# Editing a minibinder against a DUF3224 domain-containing protein

The target is a DUF3224 domain-containing protein from Pseudoalteromonas.

Target sequence: MAITGTFQISNWQESVTTSMENNCKISNAVVDQSYSGDIIGTSQIHYQLYYNSEGNARFTGYEVLTLTEDQSKKIILQHAGKFEGGSASAQLDVIDCNFDDNLIGKTGNFISKEGGKADYRIG

Starting binder sequence: MRFVNVKAIVDGVEHLAALNLLNVAVLEVRSKFEANGKDYLLVIERLDDEGTYYSVRLFELDGEEAYLLKEIEGEADEDVDVTVEVN

Structure prediction before any mutation:
């Protein structure tokens, strides 16, 4: 059964680490989010992003997702994604989980929506 | 493409941040940095749904408190470079 829902960005911290010609840049970001749907929790993501001359981006990162029901329960997700045409999407891989070994290795994605929200699917 | 590229300069220490005003998912970029033993927060925000207007605010941080040092609002038809300097 697929795990689905929505998450909401609550805080986006980002710093440009390398500026290049034609407005190309590398940034690091720390992003806080809240999850609803099949997963109810909060998370923090560490991204590295490359922005090209057109303002599109490729990003990778790791997310630590903490369940509201039990703050000791954590899911570690790896992100690989892009920002293109004003919106973001990414592949998600569950790379570690301390409470349910059956989640490890599951893959999924998110697709962003307006207002800092996104629809996610795992499995 | 409509980046607001911001360089904050505090006592000669430079910090860089940017926000793409056309990004529907990210309406506000916060960027923390340290200069000469003090903590600062740079905030870049899209002010309208079309991605035309923006603000840049620079705060000094003291524990849980944030004190506004400078605020700039602007309009971007294309990529813009903004410098915020305090000494």
């Amino acid at each position: 059964m697929a795990i689905t829902g929505t998450f909401q960005i609550s805080n986006w911290q980002e710093s440009v680490t390398t500026s290049m010609e034609n407005n190309c840049k590398i940034s690091n970001a720390v992003v806080d989010q809240s999850y609803s749907g099949d997963i109810i929790g909060t998370s923090q993501i560490h991204y590295q992003l490359y922005y090209n001359s057109e303002g599109n981006a490729r990003f990778t990162g790791y997310e630590v997702l903490t369940l509201t029901e039990d703050q000791s329960k954590k899911i570690i997700l790896q992100h690989a994604g892009k920002f293109e045409g004003g919106s973001a999407s990414a592949q998600l891989d569950v790379i570690d989980c301390n409470f349910d070994d059956n989640l490890i290795g599951k893959t999924g994605n998110f697709i962003s929506k307006e207002g800092g929200k996104a629809d996610y699917r795992i499995g | 493409m409509r980046f607001v590229n911001v360089k904050a300069i505090v006592d000669g220490v430079e910090h860089l941040a940017a926000l793409n005003l056309l990004n529907v998912a990210v309406l506000e970029v916060r960027s923390k940095f340290e200069a000469n033993g003090k903590d600062y927060l740079l905030v870049i925000e899209r002010l309208d749904d079309e991605g035309t207007y923006y603000s840049v605010r620079l705060f000094e941080l003291d524990g849980e408190e944030a004190y506004l040092l400078k605020e700039i609002e602007g309009e971007a038809d294309e990529d813009v470079d903004v410098t915020v300097e305090v000494n």

Nothing here has been tested at the bench: all structures and effects on binding are computed predictions.

## L to R at position 16

With R at binder position 16, the modelled interface deteriorates sharply. The original L16, in the binder's second strand, pairs backbones with target V16 and packs against its side chain. The variant has no reliable pose, perhaps because a long, charged side chain suits this nonpolar contact poorly. The starting design remains the incumbent.

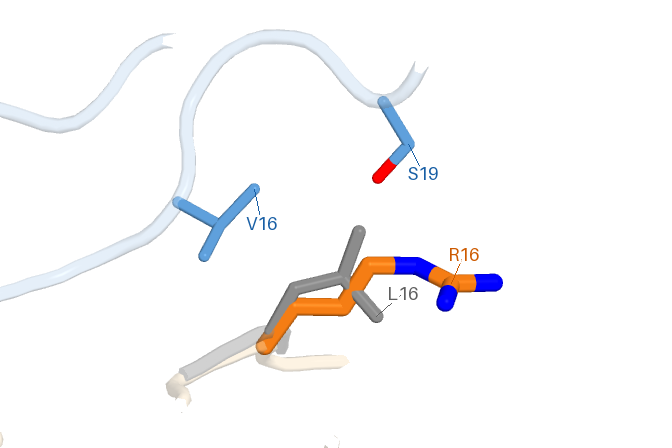
L to R at position 16 near target V16 and S19, with the old side chain gray, the new one orange and target residues blue. In every panel, a dashed line is a polar contact in that particular model; the description keeps to bonds found in a majority of the models.

## A to I at position 17, D to N at position 79

This variant is inferior by the score and is dropped. Binder A17, in the second strand, only grazes target E14 and V16, whereas I17 packs against target S15. Hydrogen bonds from binder H15 to target S15 and from binder S31 to the target E14 backbone disappear, suggesting crowding. In its loop, binder N79 retains the hydrogen bond to target N23 and adds packing.

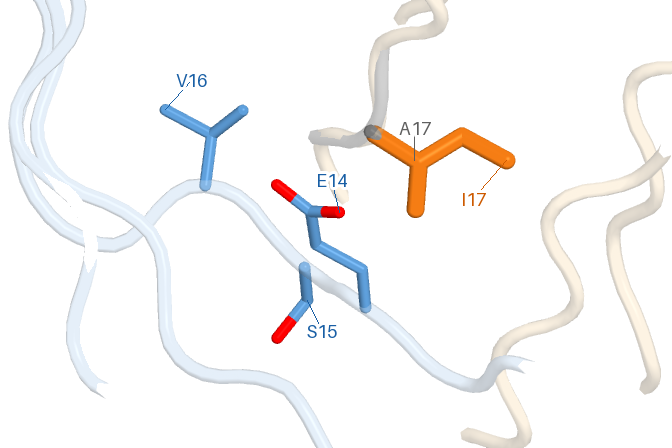
A to I at position 17, beside target E14, S15 and V16.

## N to V at position 5, K to R at position 32

The pair is far inferior to the incumbent, yielding no dependable pose. Binder N5, in the first strand, hydrogen-bonds to target N23 and K25, which a valine side chain cannot do. Binder K32 only brushes target Q13 and S15, so position 5 is the likelier cause, though neither edit is tested alone.

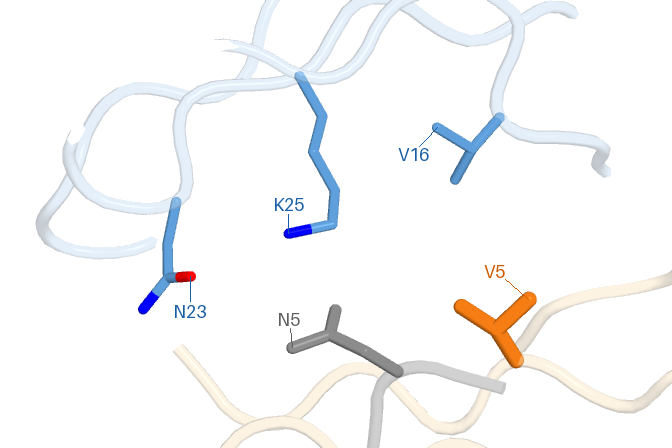
N to V at position 5, with target V16, N23 and K25.

## V to I at position 26, D to N at position 79

The modelled interface improves, and both edits enter the new incumbent. Binder loop residue 26 still packs on target W12, now offering the ring a larger nonpolar surface, and binder N79 keeps the hydrogen bond to target N23. Binder A25 gains a backbone bond to target G116, while binder V24 stops packing on target S87. The credit cannot be divided between the edits.

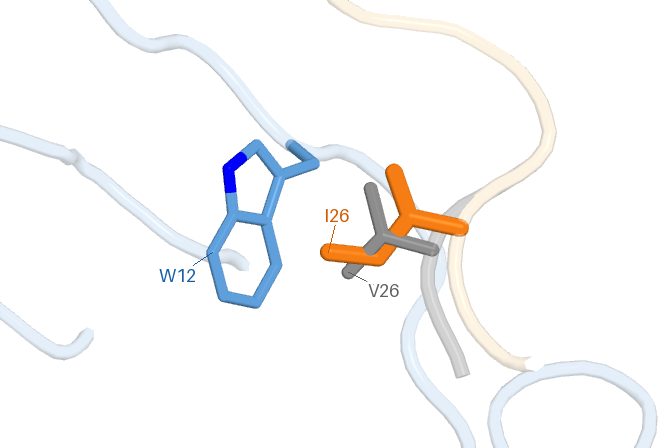
V to I at position 26, next to target W12.

## F to Y at position 3, A to S at position 18

These edits leave the modelled interface about level, and neither is kept. In the binder's first strand, F3 packs on target Y51, while Y3 packs on target N23 instead. Binder S18, in the second strand, rests against target K25 as alanine does. The added hydroxyls bring no evident benefit, and binder N79 loses its hydrogen bond to target N23.

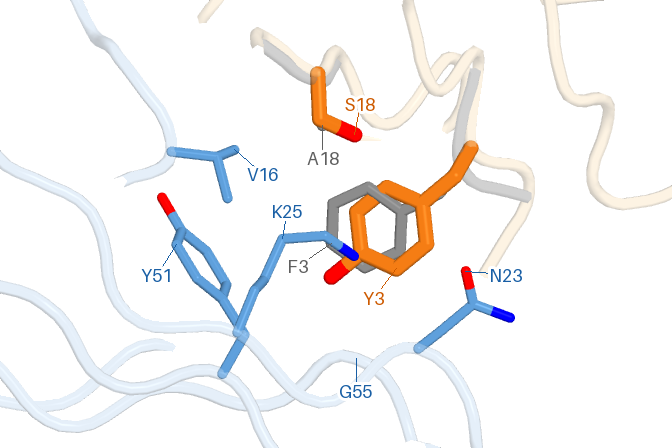
F to Y at position 3 and A to S at position 18, with target N23, K25 and Y51.

## A to M at position 25

Methionine in this binder loop makes little difference by the score, so the incumbent stands. M25 packs on target S112, but the backbone bond from A25 to target G116 is gone. Binder V24 also loses its packing on target E114 and its backbone bond to target G115. Gains and losses may simply cancel.

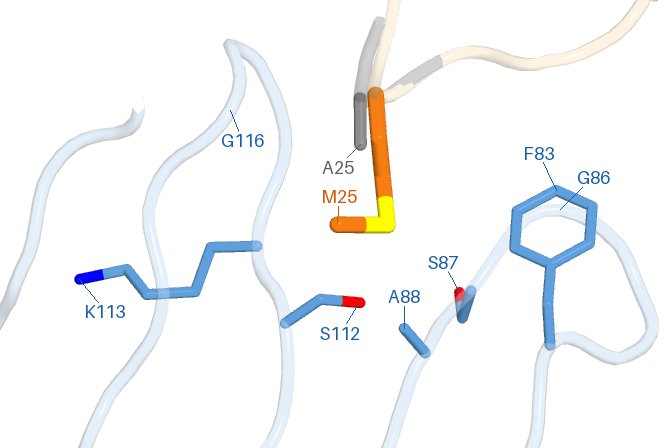
A to M at position 25, with target F83, S112 and G116.

## A to I at position 17, R to M at position 30

A large deterioration of the modelled interface rules this variant out. Binder M30, in the third strand, preserves the backbone pairing with target W12 and E14 and adds packing on target Q13. Binder I17 again presses on target S15, and binder H15 and S31 lose their hydrogen bonds there and at target E14. The recurrence casts suspicion on isoleucine, without clearing methionine.

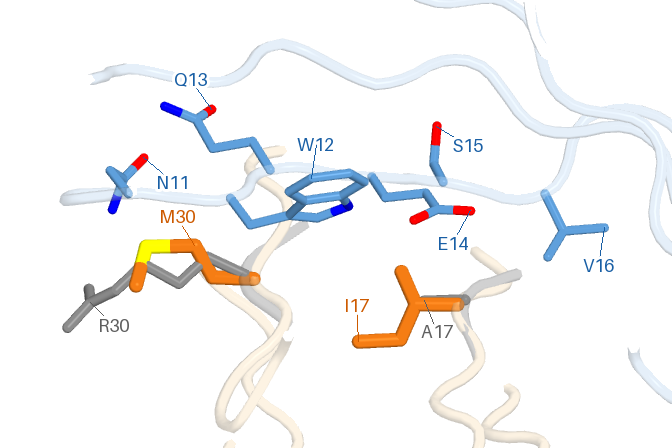
R to M at position 30 and A to I at position 17, along target N11 to V16.

## M to G at position 1, A to L at position 17

By the score, this variant is greatly inferior and is discarded. Binder M1 lies against the target's S53, E54 and G55, and glycine has no side chain to offer them. Leucine adds bulk at binder position 17, where room may be limited. With no trustworthy pose, either explanation remains open.

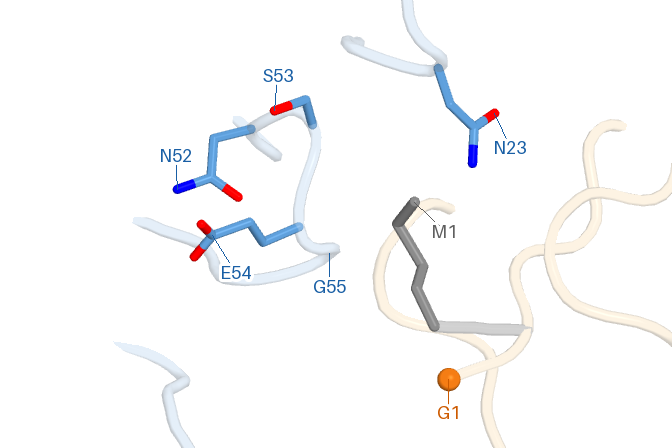
M to G at position 1 near target S53, E54 and G55, with the variant laid onto the earlier design's pose.

## N to K at position 5, A to V at position 17

The modelled interface deteriorates severely, leaving the incumbent in place. Binder N5 hydrogen-bonds to target N23, and a lysine there could be repelled by nearby target K25. Valine once more enlarges binder position 17. No convincing pose emerges to separate these possibilities.

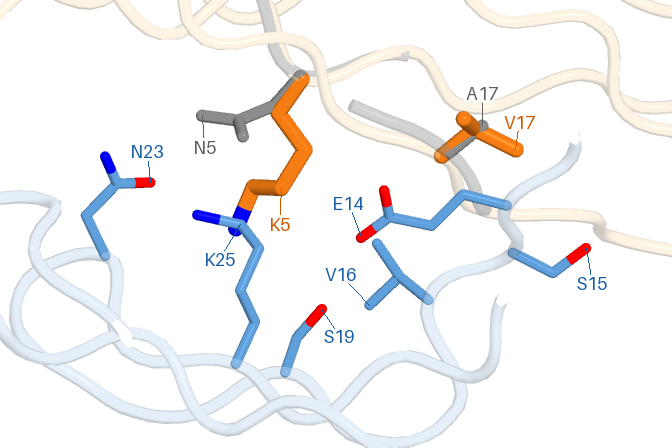
N to K at position 5 and A to V at position 17 near target S15, N23 and K25, laid onto the earlier design's pose.

## F to D at position 3, A to F at position 18

This variant is superior by the score and becomes the incumbent. Binder D3 gives up packing on target Y51 for a hydrogen bond to target N23 and a salt bridge with target K25. Binder F18 extends alanine's contact with K25 to target V16 and Y51. The edits look complementary: one serves the lysine's charge while the other covers the nonpolar surface around it. The gain comes despite binder N23 leaving target F83 and binder V24 leaving target E114 and G115.

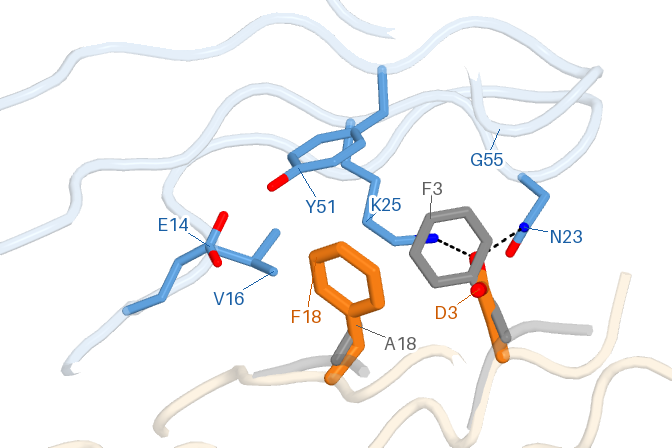
A to F at position 18 and F to D at position 3, with target V16, N23, K25 and Y51.

## D to Y at position 3, V to A at position 29

Far inferior by the score, this variant has no credible pose and is set aside. Tyrosine removes binder D3's charge pairing with target K25, and alanine trims binder V29, which packs on target E14 from the third strand. Y3 was tolerated earlier beside S18, so the cause may be the new F18 neighbor or the smaller residue 29.

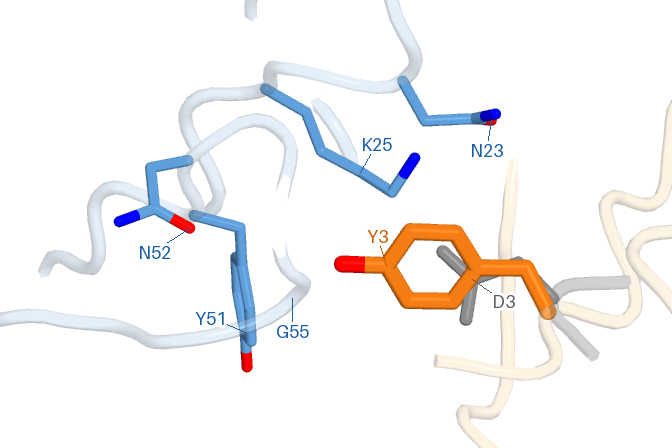
D to Y at position 3, with target N23, K25 and Y51.

## R to Y at position 30

The modelled interface is essentially unchanged, and binder R30 stays. Tyrosine keeps the backbone bonds to target W12 and E14 and adds packing on target N11 and Q13. This position probably contributes mainly through strand pairing, which does not require arginine.

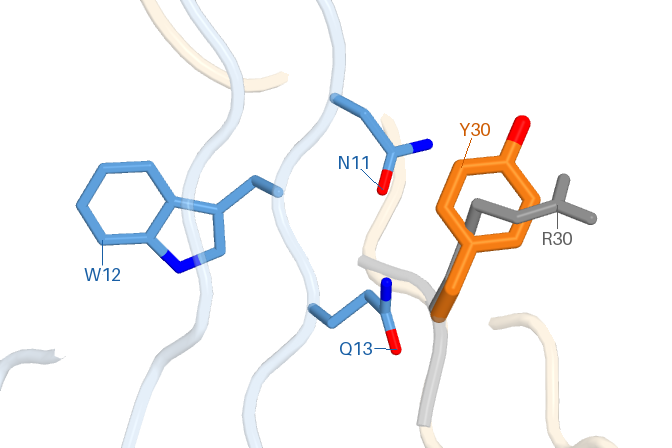
R to Y at position 30, beside target N11, W12 and Q13.

## V to N at position 29, R to K at position 30

The variant roughly ties with the incumbent and is not adopted. Binder N29 still packs on target E14 and now hydrogen-bonds to its backbone, while binder K30 pairs only with target W12. Binder F18 reaches target E14 and binder K32 bonds to target Q13, but binder H15 and S31 lose their hydrogen bonds. New contacts apparently offset those losses.

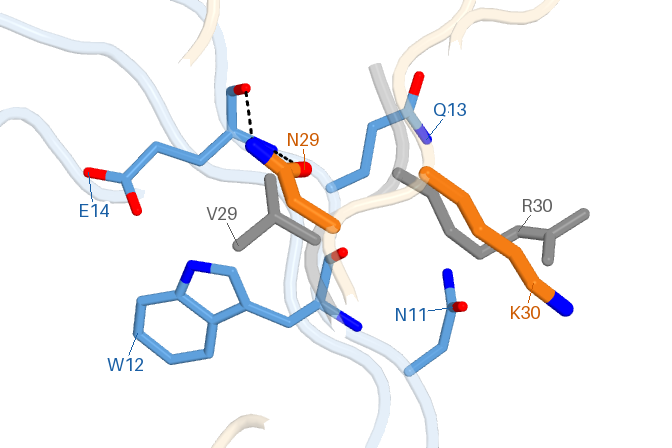
R to K at position 30 and V to N at position 29, along target N11 to E14.

## L to F at position 16, V to H at position 29

Together these edits make the modelled interface deteriorate drastically, and both are rejected. Rings replace the aliphatic side chains that fit against target V16 and E14, respectively. Either may be hard to accommodate where the strands meet, but the pose is too uncertain to tell.

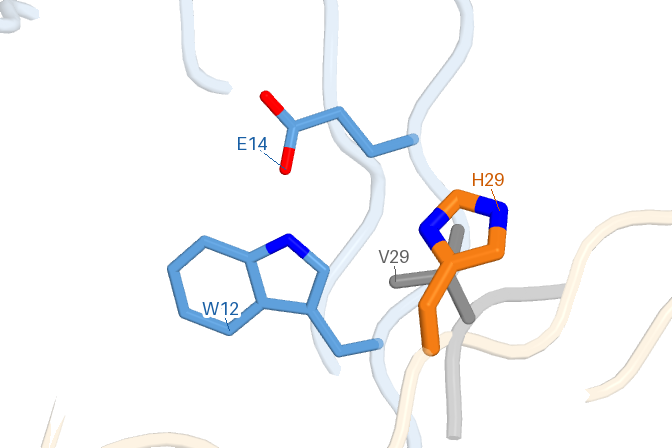
V to H at position 29, near target W12 and E14.

## V to D at position 24

With aspartate in this binder loop, the modelled interface improves, and the edit is carried forward. V24 only skims target G86 and G115, and D24 only skims G115, so the contacts do not explain the gain. A charged side chain may suit a largely exposed position better.

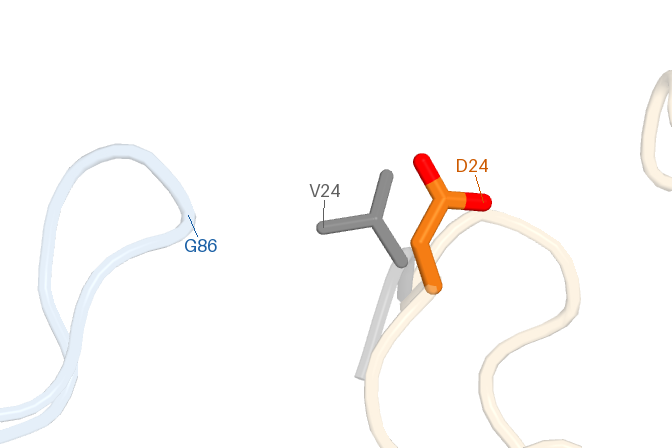
V to D at position 24, near target G86.

## A to M at position 25, L to E at position 41

The pair is superior by the score and forms the next incumbent. Binder A25 has only faint contact with target G115 and G116, whereas M25 packs on target F83 and A88, a nonpolar patch suited to its flexible side chain. Binder position 41, in the fourth strand, has no stable target contact before or after. Methionine made no difference earlier, when it lay on target S112, so its value may depend on the surrounding edits, and E41 could help indirectly.

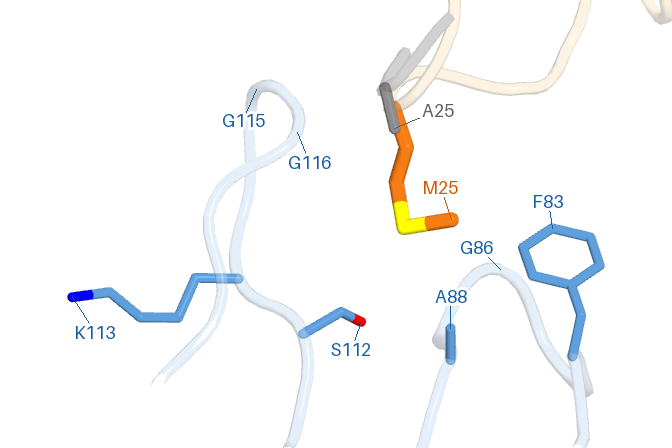
A to M at position 25, with target F83, A88, G115 and G116.

## D to E at position 3, I to T at position 26

The modelled interface deteriorates, so the incumbent holds. Binder E3 keeps its bonds to target N23 and K25, but binder N5 loses its own and binder M1 leaves N23. Binder T26 still touches target W12, with less nonpolar surface. The longer acid may disturb its neighbors, or threonine may suit the ring less well. New contacts from binder D24 to target G86 and S87 do not compensate.

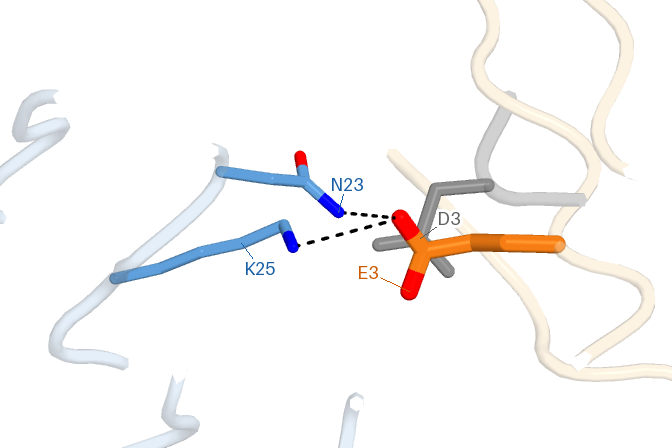
D to E at position 3, with target N23 and K25.

## N to I at position 5, L to M at position 16

This combination is inferior by the score and is not retained. Binder I5 scarcely reaches target N23 and cannot make asparagine's hydrogen bonds. Binder M16 packs on target V16 but loses the backbone pairing. Although binder D24 gains bonds to target G86 and S87, binder M1, H15 and M25 lose contact with target N23, S15 and F83, respectively, suggesting a wider shift.

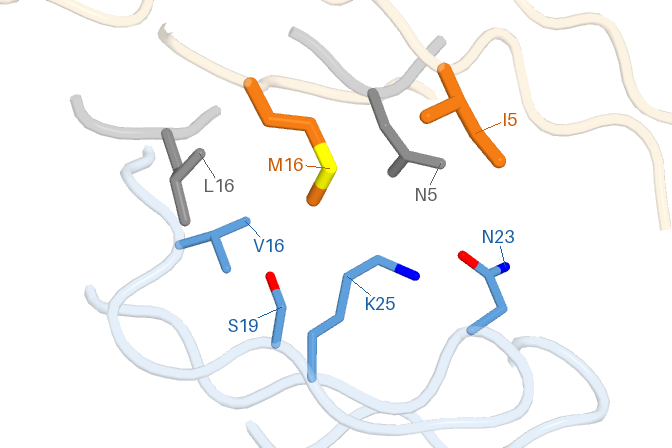
L to M at position 16 and N to I at position 5, with target V16, N23 and K25.

## L to Y at position 16, M to L at position 25

Against the incumbent, the modelled interface deteriorates, and both edits are dropped. Binder Y16 packs on target V16 and K25 without the backbone pairing, and may intrude on the polar cluster: binder D3 loses its salt bridge, and binder M1 and N5 lose their contacts with target N23. Binder L25 trades target F83 and A88 for I9, S112, G116 and K117. Binder D24 again engages target G86 and S87, without a net benefit.

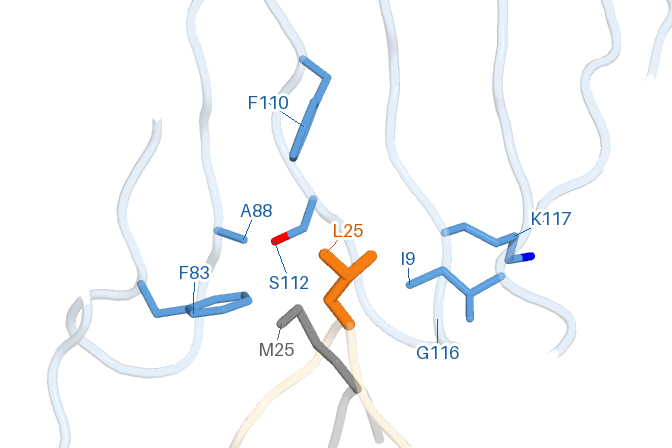
M to L at position 25, with target I9, F83, A88, S112, G116 and K117.

## The final design and what the target wants

The best design carries F to D at position 3, A to F at 18, V to D at 24, A to M at 25, V to I at 26, L to E at 41 and D to N at 79. It is far superior to the start by the score, with a confidently predicted interface.

Final binder sequence: MRDVNVKAIVDGVEHLAFLNLLNDMILEVRSKFEANGKDYELVIERLDDEGTYYSVRLFELDGEEAYLLKEIEGEADENVDVTVEVN

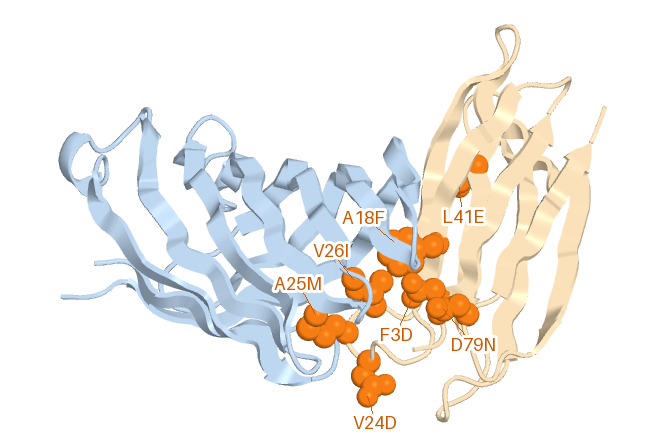
The whole final complex, with the target pale blue, the binder pale orange and side chains that differ from the start as orange spheres.

The predictions favor a binder that preserves backbone pairing, from L16 to target V16 and from position 30 to target W12 and E14, with binder H15 and S31 hydrogen-bonding to target S15. Around target N23 and K25 they favor short polar side chains, binder D3 and N5, alongside the ring of binder F18 on target V16, K25 and Y51. Nonpolar binder residues complete the interface: M1 on target N23 and E54, M25 on target F83 and A88, I26 on target W12 and V29 on target E14. Position 30 tolerates some variety, and position 24 does better with aspartate than valine.

The predictions disfavor replacing binder L16 or N5, or enlarging A17. Every variant that does so fares worse, although only L to R at position 16 is tested alone.